# Tuning a minibinder against a DUF4174 protein

The target was a DUF4174 domain-containing protein from Nonlabens ponticola, and the starting design was a 93-residue minibinder. Nothing was tested at the bench: all structures and effects on binding were computed.

Target sequence (possibly one domain of the protein): MKSILQTSLFFIFLITSSMTNAQSIEKHEWKERVLLIMEKESESSNTEKQIDLLLDNANGLKERQLVTYVISEKQAQKLDRANGKLVKTTNSDHLFYRYNKGNADFKVILIGLDGTVKNKYLEPVSTKKLFTIIDGMPMRKAEIKKGN

Starting binder: NLEEYGIELKGKRKGDIFTLTFKSTSDDPEVAEFFADNLQKSFLEFVKAYNKEKGKEPKYKLKREKISKKTIVIEIDFLNNEELYKEFRRVFF

Co-folded model of the target and the binder:
């Protein structure tokens, strides 16, 4: 009787932890597009270049509902495209390992509305390249046609 | 946010059935129709291309319903066809 109760409490704890971690970026599915910037070292020059490229067209990010995260082993930070600041989010250690299995020093991952990876880059990528992929999606084409 | 265009999307699974639900709501009925037409046409064209590549008819059920003057719902059931469900989501969104 006592071991059955302990086993049940253990399962409840594991389920709760998994659900919390699984919801870090899954909350964006069907709502926003997501860009992940993976870095091994904090404040890498590639990350700085990537953020500068994105902020040069902050309105383009907003129009496409593209939410940006900088992810390392230590933390996840969300880019505020209005002021260029990185704000710590609920940490999900699994994001770095899930999306950087090759353990690259720097990686950019574009995730669509459906939560799937659309493309990956090992170097800083222009908004022109990112937007060409996004704007080629049938849902985005419809947004453009009726948004203006 | 897709909600700014009056669009709500849901995906779910019940056993071997994968369901994509698309709802378009607008004060202008032509806008709701436009988004629904875009999804439906894109899906049917995707199915045609899939049939040509795979050489067989995929199993699906598409239901379109105007539930009010302002709102159209499209529900696509992918019947024992997870590949079709995932591929359509990947290419459209």
């Amino acid at each position: 009787m006592k071991s059955i109760l302990q086993t049940s409490l253990f399962f409840i704890f594991l389920i709760t932890s998994s659900m919390t971690n699984a919801q870090s970026i899954e909350k964006h599915e069907w709502k926003e597009r997501v860009l992940l910037i993976m870095e091994k070292e904090s404040e890498s020059s590639n990350t700085e270049k990537q953020i500068d490229l994105l902020l040069d067209n902050a309105n383009g990010l907003k129009e496409r509902q593209l939410v940006t995260y900088v992810i390392s082993e230590k933390q996840a930070q969300k880019l505020d495209r209005a002021n260029g600041k990185l704000v710590k989010t609920t940490n999900s250690d699994h994001l770095f390992y899930r999306y950087n299995k090759g353990n690259a020093d720097f990686k950019v991952i574009l995730i669509g509305l459906d939560g799937t990876v659309k493309n990956k880059y090992l170097e800083p990528v222009s908004t022109k390249k990112l937007f060409t992929i996004i704007d080629g999606m049938p849902m985005r084409k419809a947004e453009i046609k009726k948004g203006n | 946010n897709l909600e700014e265009y009056g669009i709500e999307l849901k995906g779910k699974r019940k056993g071997d059935i994968f369901t994509l639900t698309f709802k378009s709501t607008s004060d202008d009925p032509e806008v709701a129709e436009f988004f629904a037409d875009n999804l439906q046409k894109s899906f049917l064209e995707f199915v045609k291309a899939y049939n040509k590549e795979k050489g067989k008819e995929p199993k699906y059920k598409l239901k379109r319903e105007k539930i009010s003057k302002k709102t159209i719902v499209i529900e696509i059931d992918f019947l024992n066809n997870e590949e079709l469900y995932k591929e359509f989501r990947r290419v459209f969104f």

The binder's first two strands placed Leu9 and Leu20 against the target's Trp30. Its first helix laid Phe34, Phe35 and Asn38 along the target helix bearing Met139, Ala142 and Lys146. At its C-terminal end, Arg89 formed a salt bridge with the target's Glu29, while Phe92 and Phe93 met the target's Met139. Its N-terminal loop reached the target's Gln65.

Every mutation was made in the binder, and each mutant was compared with the current lead, initially the starting design.

## 1. Leucine 9 to alanine

Leu9, in the first strand, rested against the target's Trp30. For binding, alanine was predicted to be strongly detrimental. No reliable bound arrangement emerged, perhaps because a methyl group covers too little of the indole ring.

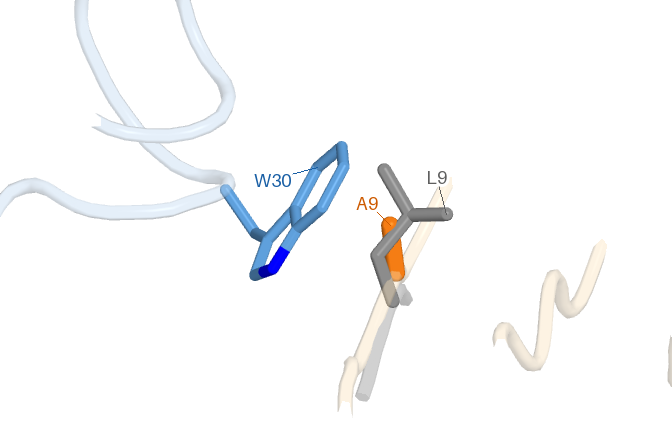
Leucine 9 to alanine beside the target's Trp30, with the old side chain gray, the new one orange and target residues blue. These views use one predicted model apiece and draw its polar contacts as dashes; a bond that most other predictions lack is treated as absent in the text.

## 2. Phenylalanine 35 to tyrosine

Phe35, in the first helix, touched the target's Met139, Ala142 and Lys146. Tyrosine did essentially nothing to predicted binding and was not kept. It retained all three contacts, suggesting room for a hydroxyl here.

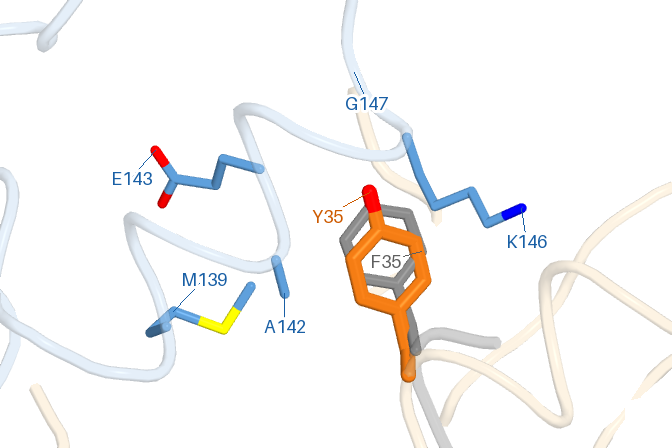
Phenylalanine 35 to tyrosine, with the target's Met139, Ala142 and Lys146.

## 3. Glycine 11 to lysine and phenylalanine 35 to histidine

Gly11, in the first strand, only grazed the target's Trp30, while Phe35 had its three helix contacts. The predicted outcome was a loss of affinity. Lys11 reached Trp30, but His35 kept only Ala142. Despite some new contacts elsewhere, the binder's Arg89 lost its salt bridge. The smaller, more polar histidine may have covered the helix poorly, though neither mutation was tested alone.

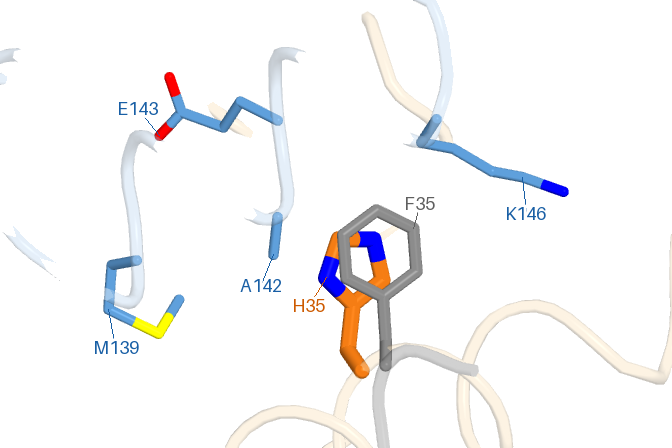
Phenylalanine 35 to histidine, with the target's Met139, Ala142 and Lys146.

## 4. Phenylalanine 93 to tyrosine

The terminal Phe93 nestled among the target's Trp30, Leu113, Asp114 and Met139, with a backbone hydrogen bond to Leu113. Tyrosine was predicted to be highly detrimental to binding. The mutant could not be placed with confidence; this largely nonpolar site may lack space or a partner for a hydroxyl.

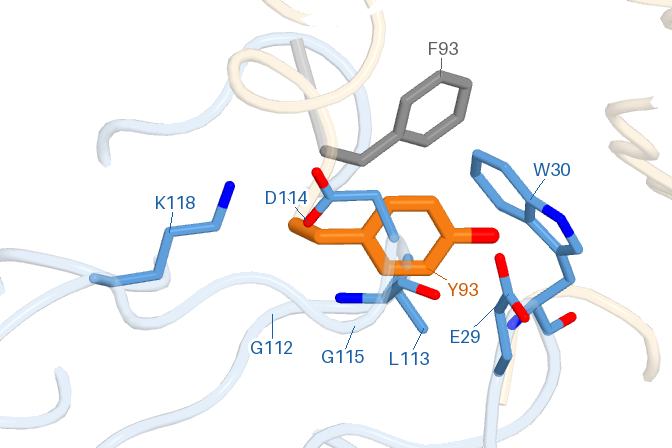
Phenylalanine 93 to tyrosine, superimposed near the target's Trp30, Leu113 and Asp114.

## 5. Phenylalanine 92 to leucine

Phe92, in the second helix, lay against the target's Pro138 and Met139 and shared a backbone hydrogen bond with the latter. Leucine sharply reduced predicted binding. The complex became uncertain, suggesting that the ring's size or flatness mattered beyond hydrophobicity alone.

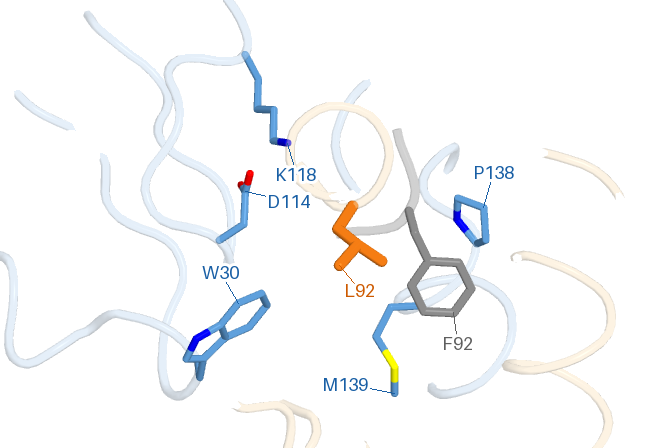
Phenylalanine 92 to leucine, superimposed near the target's Pro138 and Met139.

## 6. Tyrosine 5 to leucine and asparagine 38 to phenylalanine

Tyr5, in the N-terminal loop, touched the target's Glu143. Asn38, in the first helix, touched the target's Ala142 and hydrogen-bonded to the Pro138 backbone. The prediction was a gain of affinity, and this mutant became the current lead.

Leu5 still met Glu143, and Phe38 covered Pro138 and Ala142, while the binder's Asn1 lost its hydrogen bond to the target's Gln65. Nonpolar packing plausibly suited the proline and alanine better than an amide did, but the pair shared the credit.

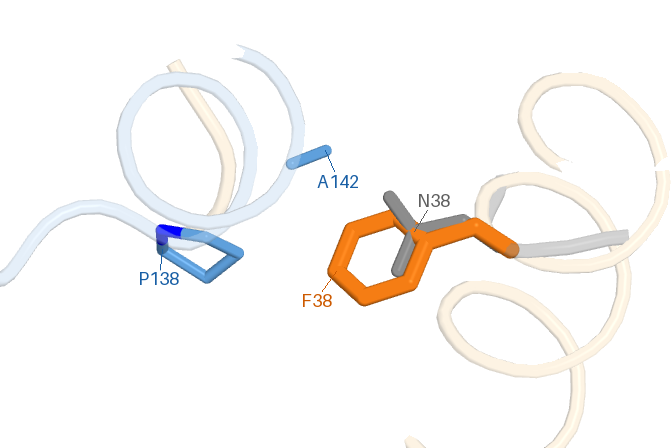
Asparagine 38 to phenylalanine, superimposed beside the target's Pro138 and Ala142.

## 7. Asparagine 51 to serine

Asn51, in the first helix, had no lasting contact with the target. For predicted binding, serine was neutral, and the lead stood. Ser51 made no steady contact either, as befits a position outside the interface.

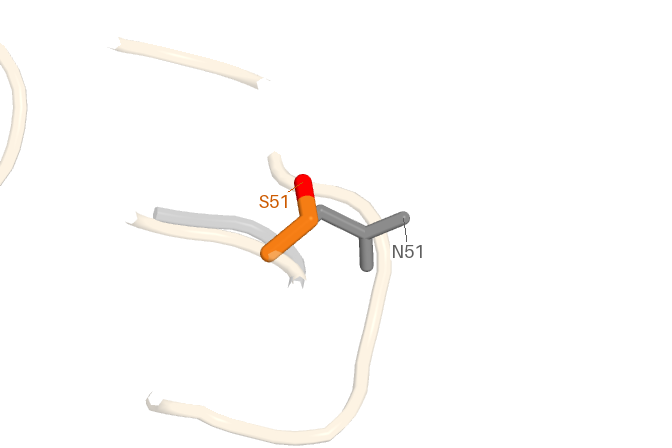
Asparagine 51 to serine, with no target residue near enough to draw.

## 8. Phenylalanine 93 to lysine

In the current lead, Phe93 touched the target's Trp30, Leu113 and Met139. Lysine greatly weakened predicted binding. No dependable complex was found, probably because burying a charge among these nonpolar groups is costly, even with the target's Asp114 nearby.

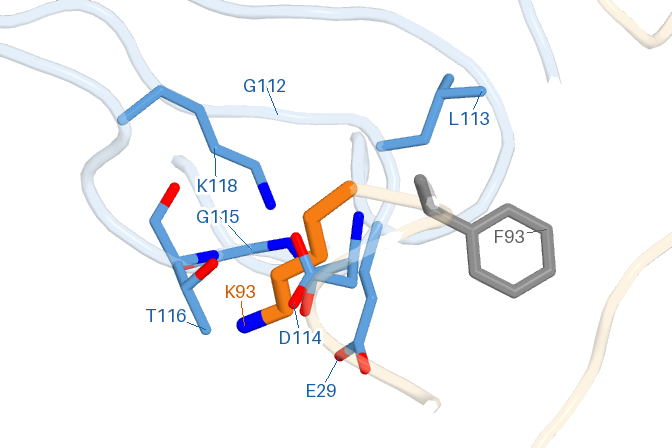
Phenylalanine 93 to lysine, superimposed near the target's Glu29, Leu113 and Asp114.

## 9. Asparagine 1 to serine

Asn1 now only brushed the target's Gln65. The computed outcome was a gain of affinity, making this mutant the current lead. Ser1 restored the hydrogen bond to Gln65. Because that bond used the binder's backbone, the smaller side chain may simply have let the terminus settle closer.

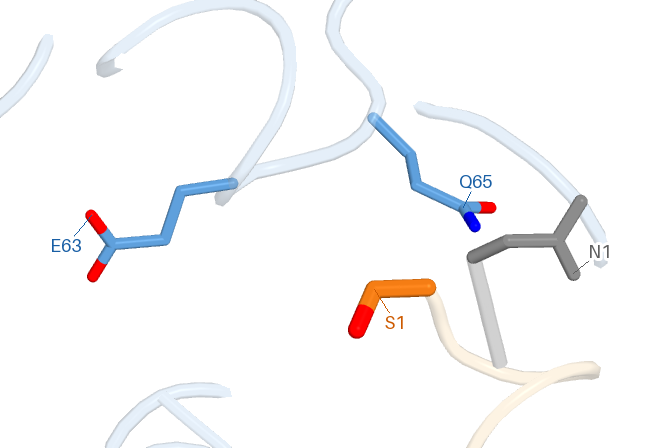
Asparagine 1 to serine, superimposed near the target's Glu63 and Gln65.

## 10. Glutamate 4 to tryptophan

Glu4, in the N-terminal loop, made no persistent target contact. Tryptophan was predicted to be severely detrimental to binding. Trp4 touched and hydrogen-bonded to the target's Gln65, while the binder's Phe34 lost the target's Ala142. The bulky ring may have shifted the binder, though these contacts hardly explained so large a loss.

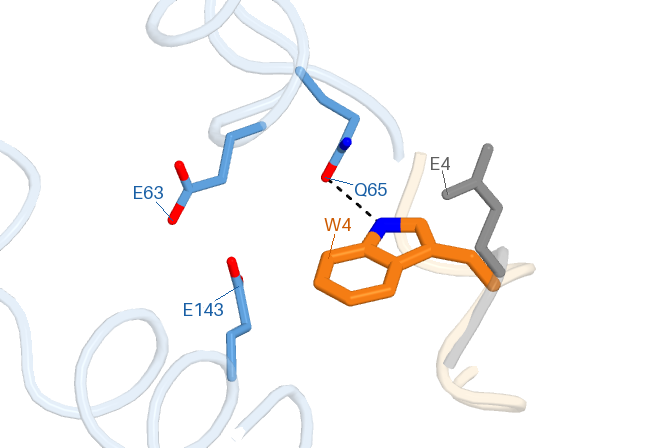
Glutamate 4 to tryptophan, with the target's Glu63, Gln65 and Glu143.

## 11. Glutamate 45 to glutamine and tyrosine 50 to glutamate

Both residues sat in the first helix without steady target contacts. Together, the mutations reduced predicted binding. Neither new residue engaged the target, so the contacts offered no explanation; an effect on the binder's own fold was possible.

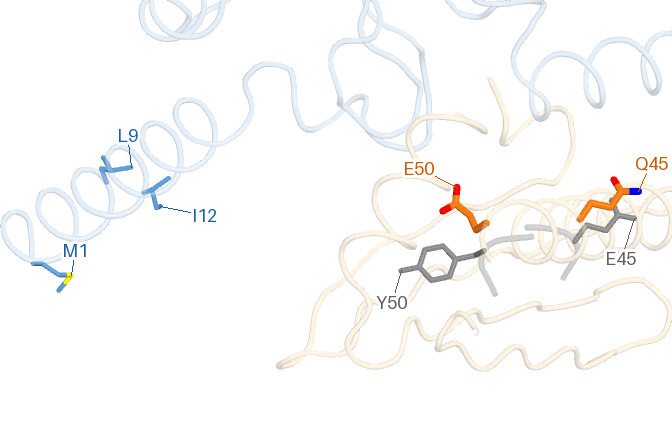
Glutamate 45 to glutamine and tyrosine 50 to glutamate, with the target's Met1, Leu9 and Ile12.

## 12. Leucine 9 to serine

Leu9 still leaned on the target's Trp30. The predicted outcome for serine was a large loss of affinity. Ser9 remained in touch with Trp30, and the binder's Val31 and Phe93 gained contacts. Taken with the alanine mutant, this suggested that position 9 needed nonpolar bulk, and that merely touching the ring was insufficient.

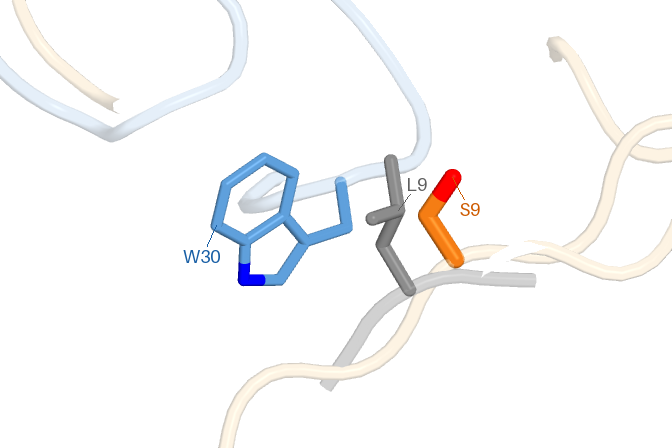
Leucine 9 to serine beside the target's Trp30.

## 13. Phenylalanine 93 to leucine

Phe93 occupied the site formed by the target's Trp30, Leu113 and Met139. For binding, leucine was predicted to be neutral, and it was not adopted. Leu93 kept Leu113, Met139 and the backbone hydrogen bond, exchanging Trp30 for Asp114. The binder's Leu5 and Ile7 gained contacts as Phe34 lost its own. Given the tyrosine and lysine results, the site apparently required a nonpolar side chain, though not necessarily a ring.

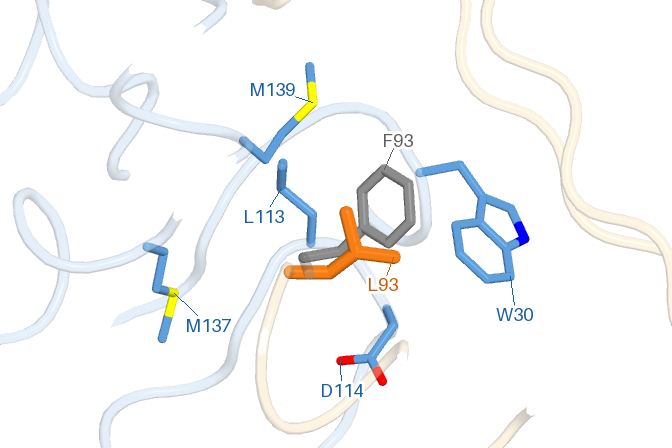
Phenylalanine 93 to leucine, with the target's Trp30, Leu113, Asp114 and Met139.

## 14. Phenylalanine 46 to methionine and arginine 90 to threonine

Phe46, in the first helix, had no stable target contact; Arg90, in the second, hydrogen-bonded through its backbone to the target's Lys118. The pair lowered predicted binding. Thr90 kept that bond and Met46 stayed out of the interface, leaving the loss unexplained. Altered internal packing or threonine's low helix propensity could have contributed.

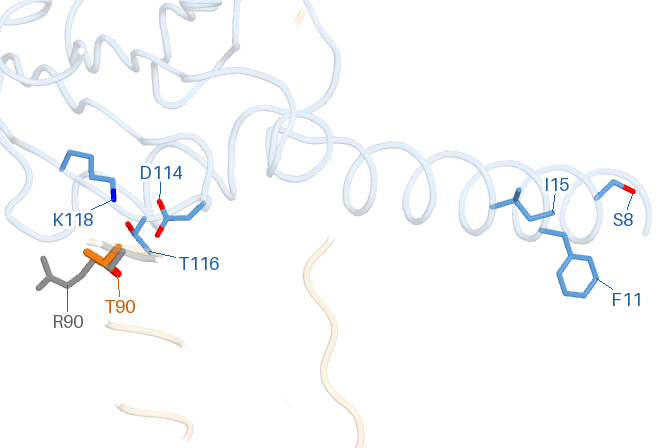
Arginine 90 to threonine, with the target's Asp114, Thr116 and Lys118.

## 15. Leucine 5 to serine

Leu5 rested on the target's Glu143. The prediction was essentially no change in affinity, so leucine stayed. Ser5 instead made a backbone hydrogen bond to the target's Lys146, and the binder's Ile7 met the target's Met139. These contacts may have compensated, or leucine's packing may have mattered little.

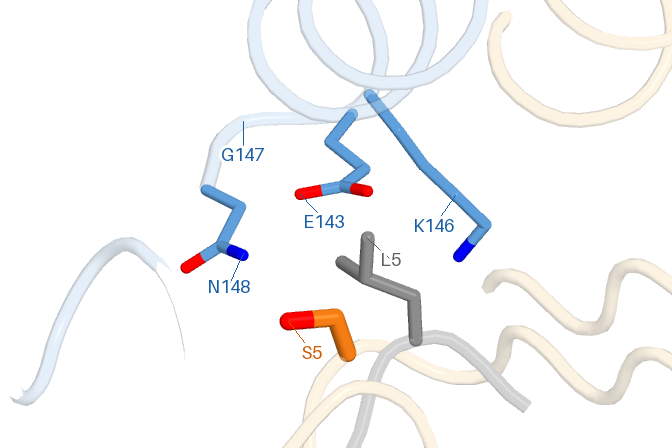
Leucine 5 to serine, with the target's Glu143 and Lys146.

## 16. Phenylalanine 38 to isoleucine

Phe38 covered the target's Pro138 and Ala142. Isoleucine was neutral for modelled binding and was not carried forward. Ile38 touched Ala142 and Lys145; the binder's N-terminal residues gained contacts while Phe34 lost some. An aliphatic side chain apparently served about as well as a ring.

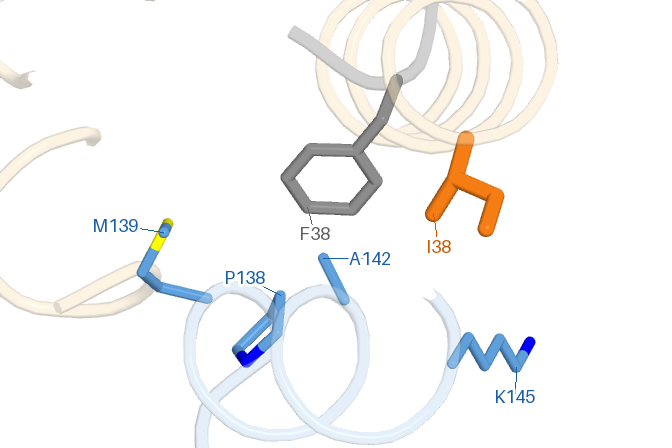
Phenylalanine 38 to isoleucine, with the target's Pro138, Ala142 and Lys145.

## 17. Glutamate 4 to leucine

Glu4 still lacked a steady partner on the target. Leucine improved predicted binding, and this mutant became the current lead. Leu4 had no steady contact either, so the cause was unclear. Removing a charge near the target's Glu63 and Glu143 may have helped, but tryptophan had removed it too, so size or shape presumably mattered as well.

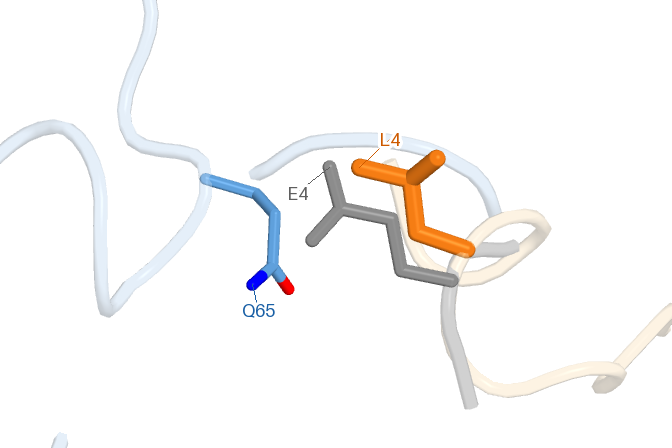
Glutamate 4 to leucine near the target's Gln65.

## What the predictions favored

The best design overall was mutant 17, carrying Ser1, Leu4, Leu5 and Phe38. It was predicted to bind far better than the starting design, with a confidently modelled interface in which the binder's Leu2 and Glu3 engaged the target's Lys31.

Final binder: SLELLGIELKGKRKGDIFTLTFKSTSDDPEVAEFFADFLQKSFLEFVKAYNKEKGKEPKYKLKREKISKKTIVIEIDFLNNEELYKEFRRVFF

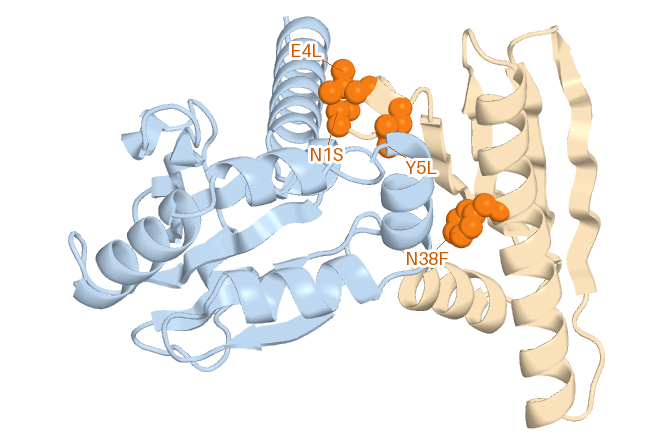
The final complex, with the target pale blue, the binder pale orange and side chains differing from the start as orange spheres.

The predictions favored nonpolar coverage of the target's Trp30, Leu113 and Pro138-to-Lys146 helix. On the binder, that meant leucine at 9, phenylalanine at 92, and phenylalanine or leucine at 93. Along the first helix, phenylalanine or tyrosine suited 35, and phenylalanine or isoleucine suited 38. The binder's Leu20, Phe34 and Arg89 also lined the final interface, but were never varied. In the N-terminal loop, serine was preferred at 1 and leucine at 4, while 5 accepted leucine or serine.

The predictions argued against small residues at 9, leucine at 92, a hydroxyl or positive charge at 93, and tryptophan at 4. They also discouraged counting contacts as a guide: an added hydrogen bond accompanied a large predicted loss, while a residue with no steady target contact delivered a predicted gain.